Side-chain changes in a nanobody against a universal stress protein

The surface covered by the nanobody was formed largely by helices and loops, and mixed exposed aromatic side chains with acidic and polar ones. It belonged to a universal stress protein from Ligilactobacillus ubinensis. All structures and binding outcomes described here were predicted by computation, not measured.

Target sequence: MYKHILIGIDGSKQAKQAFTIGCSLAEALNAKISLLWVINRDRSMDISFGASEDFYREQAQYARENLQPYIKEATDKKLTVSENVLVGNAKNILADTFPKENGIDLIVIGQTGMNNIEKLVVGSHTSYVIRNSACDVLVVK

Starting nanobody: EVQLVESGGGLVQTGDSLRLSCAASGSDFPIYRMAWFRQAPGKQRELVARVNIGGTTYYADFAKVRFTISRDTAKQTVYLQMSSLRPEDTAVYYCAVLPPWRTYWGQGTQVTVSS

Computed backbone of the complex, before any changes:
Amino acid sequence: MYKHILIGIDGSKQAKQAFTIGCSLAEALNAKISLLWVINRDRSMDISFGASEDFYREQAQYARENLQPYIKEATDKKLTVSENVLVGNAKNILADTFPKENGIDLIVIGQTGMNNIEKLVVGSHTSYVIRNSACDVLVVK
Amino acid sequence: EVQLVESGGGLVQTGDSLRLSCAASGSDFPIYRMAWFRQAPGKQRELVARVNIGGTTYYADFAKVRFTISRDTAKQTVYLQMSSLRPEDTAVYYCAVLPPWRTYWGQGTQVTVSS
Repeated sequence: MYKHILIGIDGSKQAKQAFTIGCSLAEALNAKISLLWVINRDRSMDISFGASEDFYREQAQYARENLQPYIKEATDKKLTVSENVLVGNAKNILADTFPKENGIDLIVIGQTGMNNIEKLVVGSHTSYVIRNSACDVLVVK
Repeated sequence: EVQLVESGGGLVQTGDSLRLSCAASGSDFPIYRMAWFRQAPGKQRELVARVNIGGTTYYADFAKVRFTISRDTAKQTVYLQMSSLRPEDTAVYYCAVLPPWRTYWGQGTQVTVSS
């Protein structure tokens, strides 16, 4: 039985679907929720557009603003929910450090898959979490 | 897949103004930064201006006075208003957009400024 569900949010429609399913599970299981939006720090992007902390700060602010409707919806359902916006290595934070530090026993994330088979890009975070997380992972399509 | 549609280039005279636009579509993610670059014949591509999702802008020194970048987040469109154009502004201007994982580049639009 799951007691603490992590829901990965990234501004995509699939993340909204992951939130909906994660909340339904939390209601049914009387579990608490952590919402996590990771701003991925990528040194190659810094080089291409110039290093700039305003870029990461503004992404984090955008994430905090866009998490507020999720927080309200979860709270309206009487769920215990926390808001988490972190900047760093998104794969490692989602799969390892955040779950371990917070006692997460289920990770709910959207499939960021595409119709085309691009092995390098969008699905890599979901694939990494599945392979490397110590807890159960639910992928929402 | 992000798709970019650039417009607004052309042939103009010294002192004229032009407004470039670039509309991005197909992104499932927020576009955190949008930018204009340019490449003159025989030169390397250089940043002209960029604007973040929160509105913070940056301009290359040559652009600070004469060019203005702006974005319309609802339309996912970035603009470059160029005024007091000079022959040295002649270049192909490229739109670039940055959703979370990678940079997408437009095909470029030619700006030619005659004396």

Numbering is sequential along each chain and follows no antibody scheme. Initially, the binder's CDR1 reached from target D10 to F49, CDR2 lay against target E58, and CDR3 touched target F49 and H125. Each round changed the reference, meaning the best design up to then, and was compared with it.

Round 1. The binder was modified by P to V at position 30, R to Y at position 33 and T to K at position 56, and its predicted affinity fell. Binder P30 had packed against target G11 and Y62, R33 against target F49 and F55, and T56 had hydrogen-bonded to target E58. The variant could not be placed reliably, and no single change could be blamed.

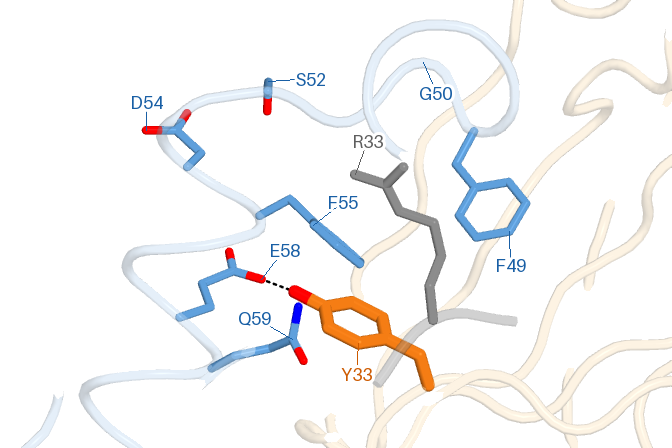
R to Y at position 33 near target F49, F55 and Q59, with the old side chain gray, the new one orange and target residues blue. Dashes in these pictures mark polar contacts in a single prediction; the text goes by what most predictions agree on, which may be fewer bonds.

Round 2. With Y to N at position 32, predicted binding appeared greatly diminished. The tyrosine, in CDR1, had rested against target F55 and Q59. No dependable pose emerged for the variant, but a small polar amide would plausibly cover that partly aromatic surface poorly.

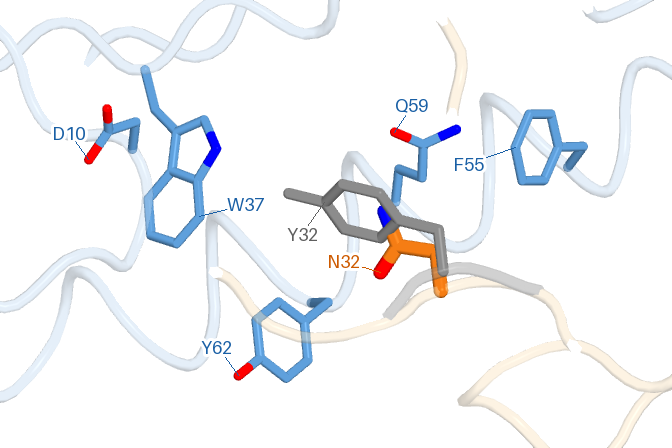
Y to N at position 32, laid onto the earlier pose, near target F55, Q59 and Y62.

Round 3. Together, Y to L at position 32 and T to V at position 103 hurt predicted binding. These changes replaced the ring beside target F55 and Q59 and removed a CDR3 hydroxyl beside target F49. The variant's position on the target was uncertain, so contacts offered no explanation.

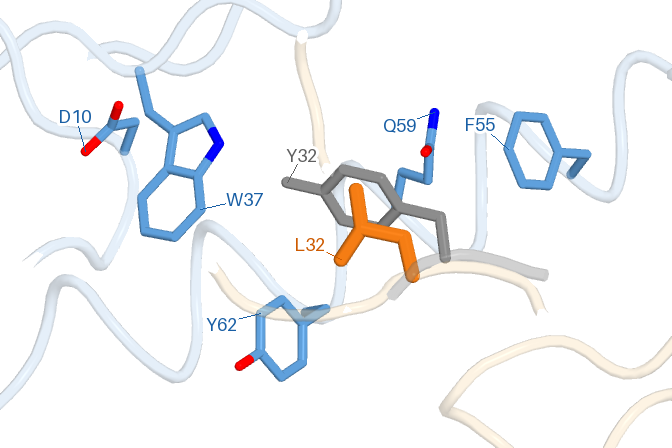
Y to L at position 32 near target W37, F55 and Q59.

Round 4. Introduced into the reference, R to Q at position 33 produced a gain in predicted binding. Glutamine kept arginine's packing on target F49 and F55, while its hydrogen bond went to the backbone of target G50 instead of F49. Binder R50 also gained contact with target G50, although binder L98 left target M45. A shorter, neutral side chain may have fitted this aromatic patch more easily. The variant became the reference.

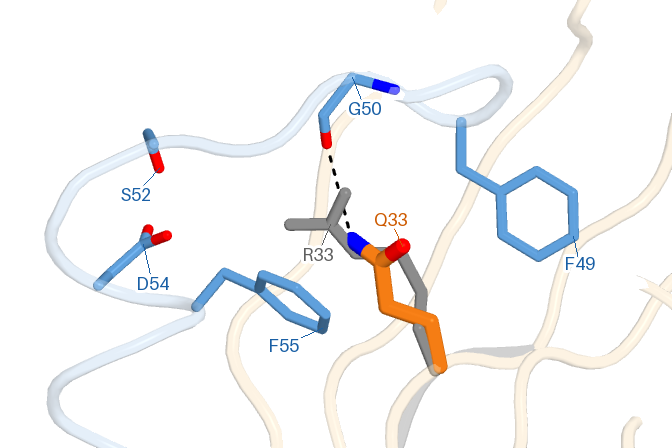
R to Q at position 33 near target F49, G50 and F55.

Round 5. With F to S at position 29, Y to L at position 32 and Q to V at position 33, the binder was predicted to bind more tightly. F29 had lain on target D10 and S12, whereas serine hydrogen-bonded to the side chain and backbone of D10, a natural pairing for a hydroxyl. Binder L32 packed on target Q59 and Y62 in place of F55 and Q59, and V33 packed on target F55 and Q59, giving up the bond to G50. The pose shifted, bringing framework F37 and L47 onto target S48 and F49, respectively. Leucine at 32 had been part of a loss in round 3, so its value may have depended on its neighbors. All three changes were carried forward, with none separately credited.

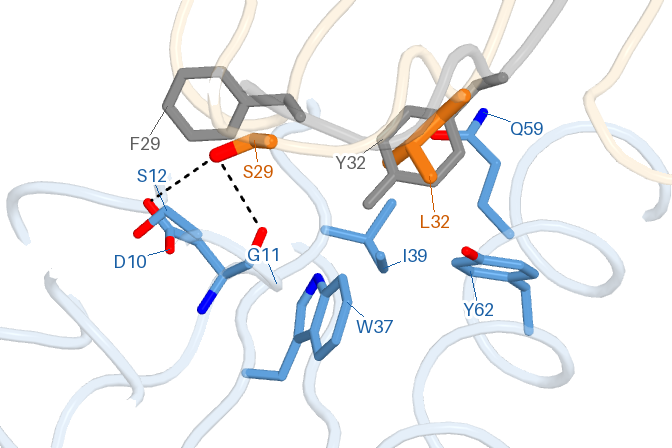
F to S at position 29 and Y to L at position 32 near target D10, Q59 and Y62.

Round 6. The changes L to G at position 32 and R to L at position 50 were made, and predicted affinity dropped sharply. Glycine removed the side chain that had met target Q59 and Y62. Leucine could not reproduce the hydrogen bonds from binder R50 to the backbone of target F49 and G50. Either loss could have mattered, but the modelled complex was too uncertain to tell.

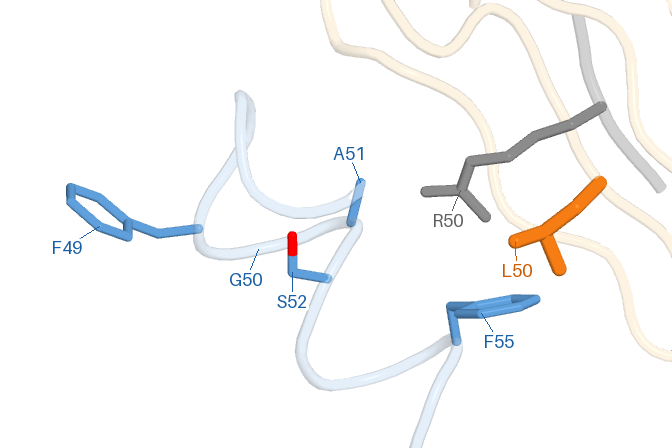
R to L at position 50 near target F49, G50 and F55.

Round 7. In the presence of L to M at position 32, L to Y at position 98 and T to V at position 103, predicted binding appeared essentially unaffected. Methionine kept target Q59 and Y62 and also reached W37. Tyrosine met target M45 instead of F49, while valine packed more closely on F49 than threonine had. Binder R50 gained a salt bridge to target D54, but binder S29 lost its bonds to target D10. Gains and losses may have cancelled, and the reference was retained.

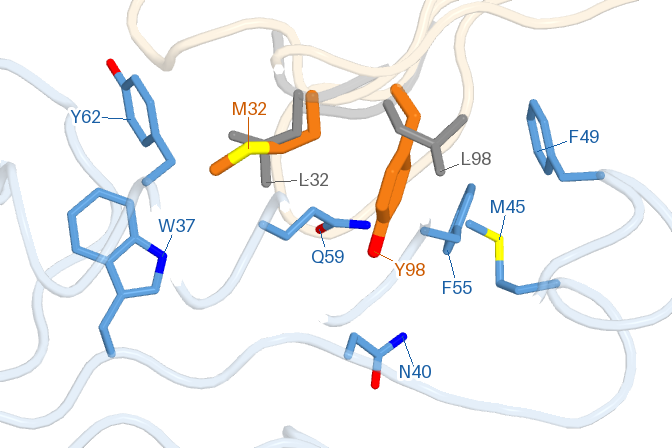
L to M at position 32 and L to Y at position 98 near target W37, M45, F49 and Y62.

Round 8. The change of W to I at position 101 weakened predicted binding. This CDR3 tryptophan had hydrogen-bonded to target D10 and packed against D10, A90, L94 and H125. Isoleucine only grazed D10 and H125. Hydrophobicity alone was apparently insufficient without the breadth of the indole and its NH donor.

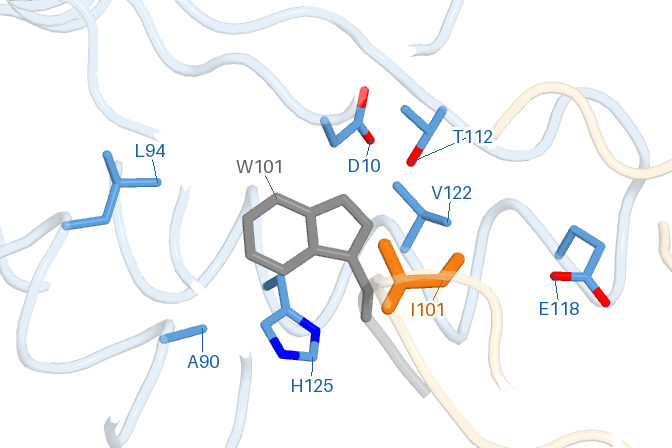
W to I at position 101 near target D10, A90, L94 and H125.

Round 9. Placed in the reference, P to I at position 30 produced a loss in predicted binding. Both residues packed on target G11 and Y62. Elsewhere, binder T56 lost its bond to target E58, and binder L98 gained contact with target F55. The local contacts did not explain the loss, though proline's rigid ring may have helped shape CDR1.

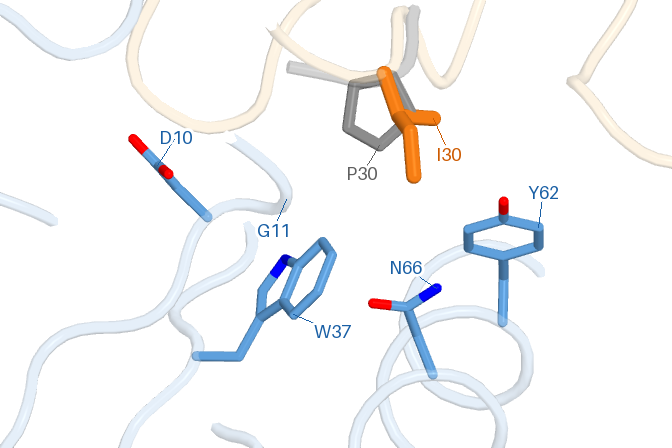
P to I at position 30 near target G11 and Y62.

Round 10. With N to T at position 52, the binder was predicted to bind about as well as the reference. Threonine preserved asparagine's hydrogen bond and packing with target E58 and added contact with target F55. Either small polar residue seemed adequate beside the carboxylate, and asparagine was retained.

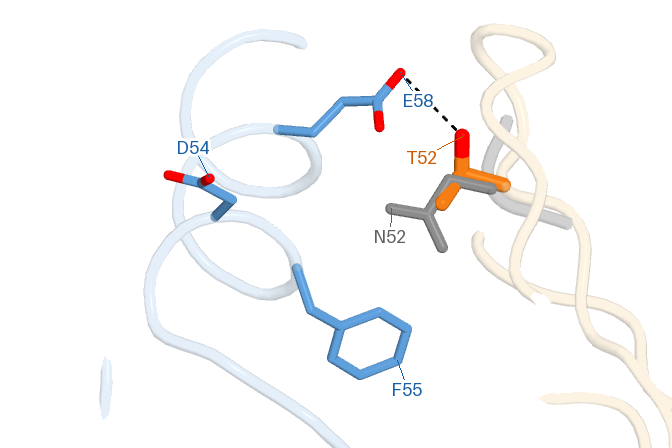
N to T at position 52 near target F55 and E58.

Round 11. The binder received G to L at position 55, and its predicted affinity held steady. This CDR2 glycine had only brushed target E58, and leucine made no persistent target contact. The added bulk probably pointed away from the interface, and the change was not kept.

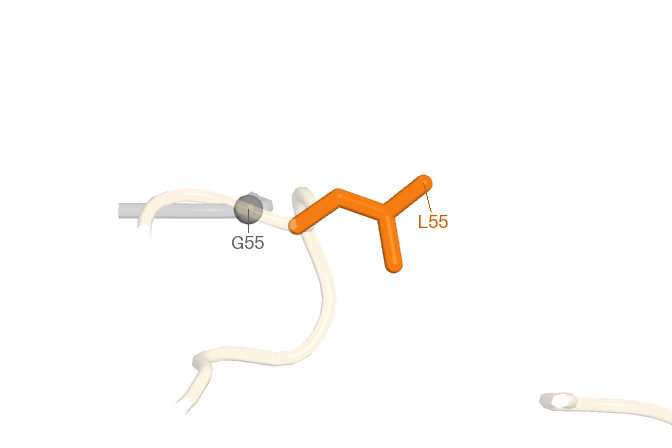
G to L at position 55, with no target residue close enough to be drawn.

Round 12. With I to F at position 53, predicted binding appeared diminished. Both side chains packed on target Y62, but in the variant binder S29 lost its bond to the backbone of target D10, and binder W101 lost contact with target L94. The larger ring may have nudged the binder out of position without finding a new partner.

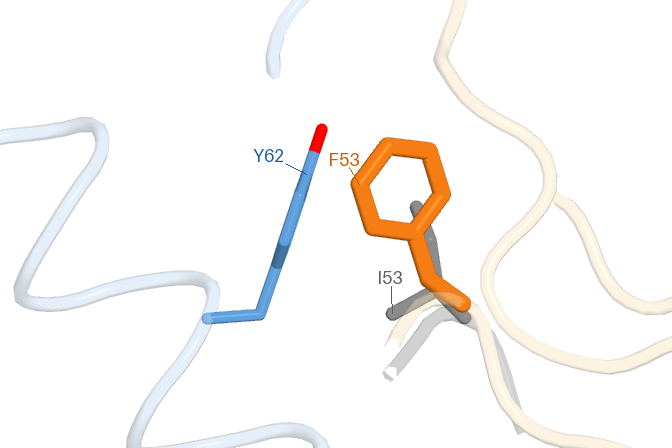
I to F at position 53 beside target Y62.

Round 13. The combination of P to G at position 30 and A to V at position 35 hurt predicted binding severely. Glycine lost proline's contact with target G11 and scarcely reached Y62, while valine packed on target F49 as alanine had. Binder S29 also lost its bonds to target D10. A loosened CDR1 would fit round 9, although crowding by valine could not be excluded.

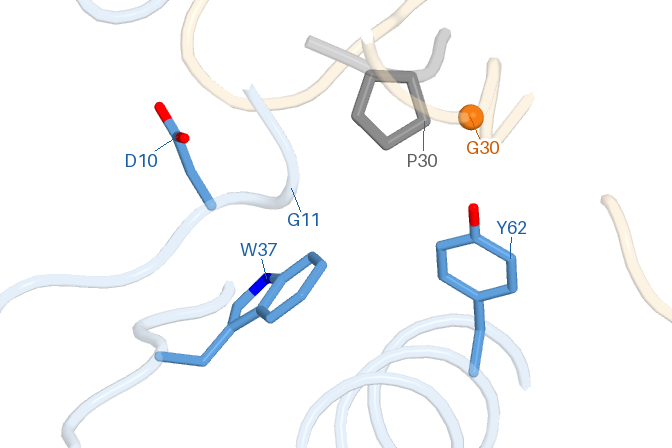
P to G at position 30 near target D10, G11 and Y62.

Round 14. Introduced into the reference, D to Q at position 28 made no net difference to predicted binding. Aspartate had packed on target S12, whereas glutamine only skimmed target residues G11 to Q14, G113 and M114. The charge seemed dispensable, and glancing contacts seemed to add little. Aspartate was retained.

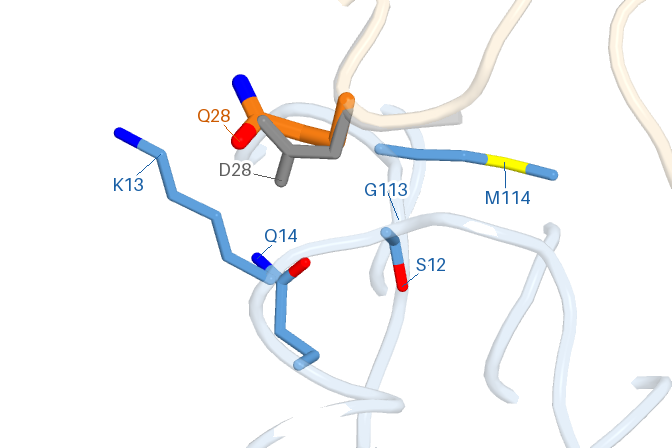
D to Q at position 28 near target S12, K13 and G113.

Round 15. With L to P at position 32, V to T at position 33 and G to L at position 54, the binder was predicted to bind much more loosely. Binder L32 and V33 had together covered target F55, Q59 and Y62, while G54 had lain just within reach of target E58. Proline might have distorted CDR1, and threonine added polarity beside an aromatic ring, but without a trustworthy pose the cause remained open.

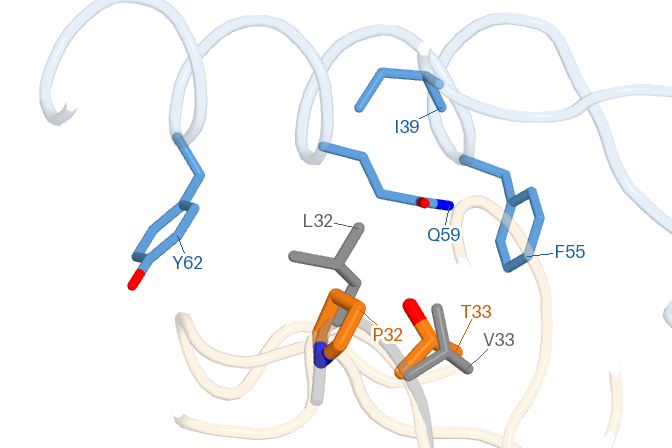
L to P at position 32 and V to T at position 33, laid onto the earlier pose, near target F55, Q59 and Y62.

Round 16. The binder was modified by G to Y at position 54 and L to V at position 98, and its predicted affinity rose greatly. Where glycine had scarcely met target E58, tyrosine packed along the helix against E58, Q61, Y62 and E65, and hydrogen-bonded to E65 and the backbone of Y62. Valine kept leucine's contact with target F49. The new contacts suggested tyrosine as the main contributor, its ring and hydroxyl suiting a partly aromatic, partly acidic surface, but neither change was tested alone. Both were kept.

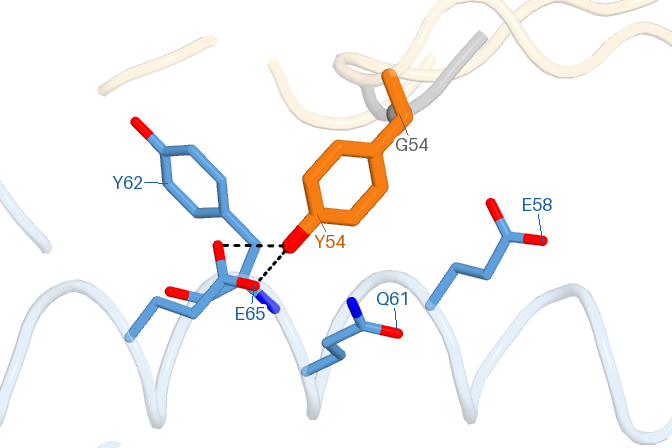
G to Y at position 54 near target E58, Q61, Y62 and E65.

The round 16 design was the best overall, with a confidently modelled interface and far stronger predicted binding than the starting nanobody. It differed from the start by S29, L32, V33, Y54 and V98.

Final nanobody: EVQLVESGGGLVQTGDSLRLSCAASGSDSPILVMAWFRQAPGKQRELVARVNIYGTTYYADFAKVRFTISRDTAKQTVYLQMSSLRPEDTAVYYCAVVPPWRTYWGQGTQVTVSS

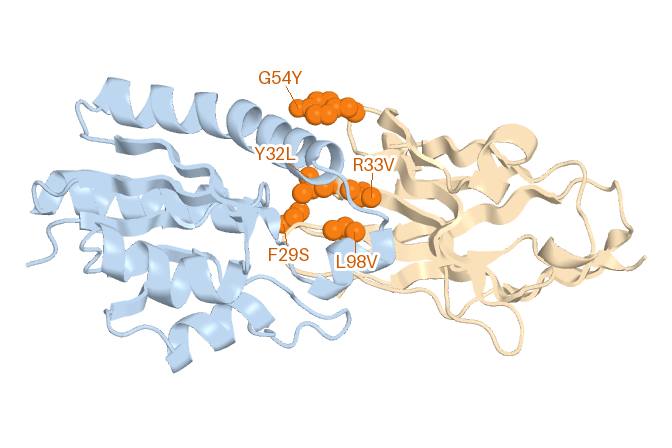
The whole final complex, with the target pale blue, the binder pale orange and side chains that differ from the start as orange spheres.

The predictions favored a binder that surrounded target F49 with mostly nonpolar side chains, here A35, F37, L47, V98 and T103, while binder R50 bonded to the adjacent target backbone. Over target F55, Q59 and Y62 they favored proline at binder position 30 and aliphatic residues at 32, 33 and 53. The acidic target residues were best met by hydrogen-bonding groups: binder S29 and W101 for D10, N52 and T56 for E58, and Y54 for E65. The broad rings of W101 and Y54 also supplied extensive packing. Binder positions 28 and 55 tolerated the changes tried, and 52 accepted threonine. The predictions argued against replacing P30 or W101, enlarging I53 to phenylalanine, or placing asparagine at 32. Glycine or proline at 32 and loss of R50 also warranted caution, although these were tested only alongside other changes.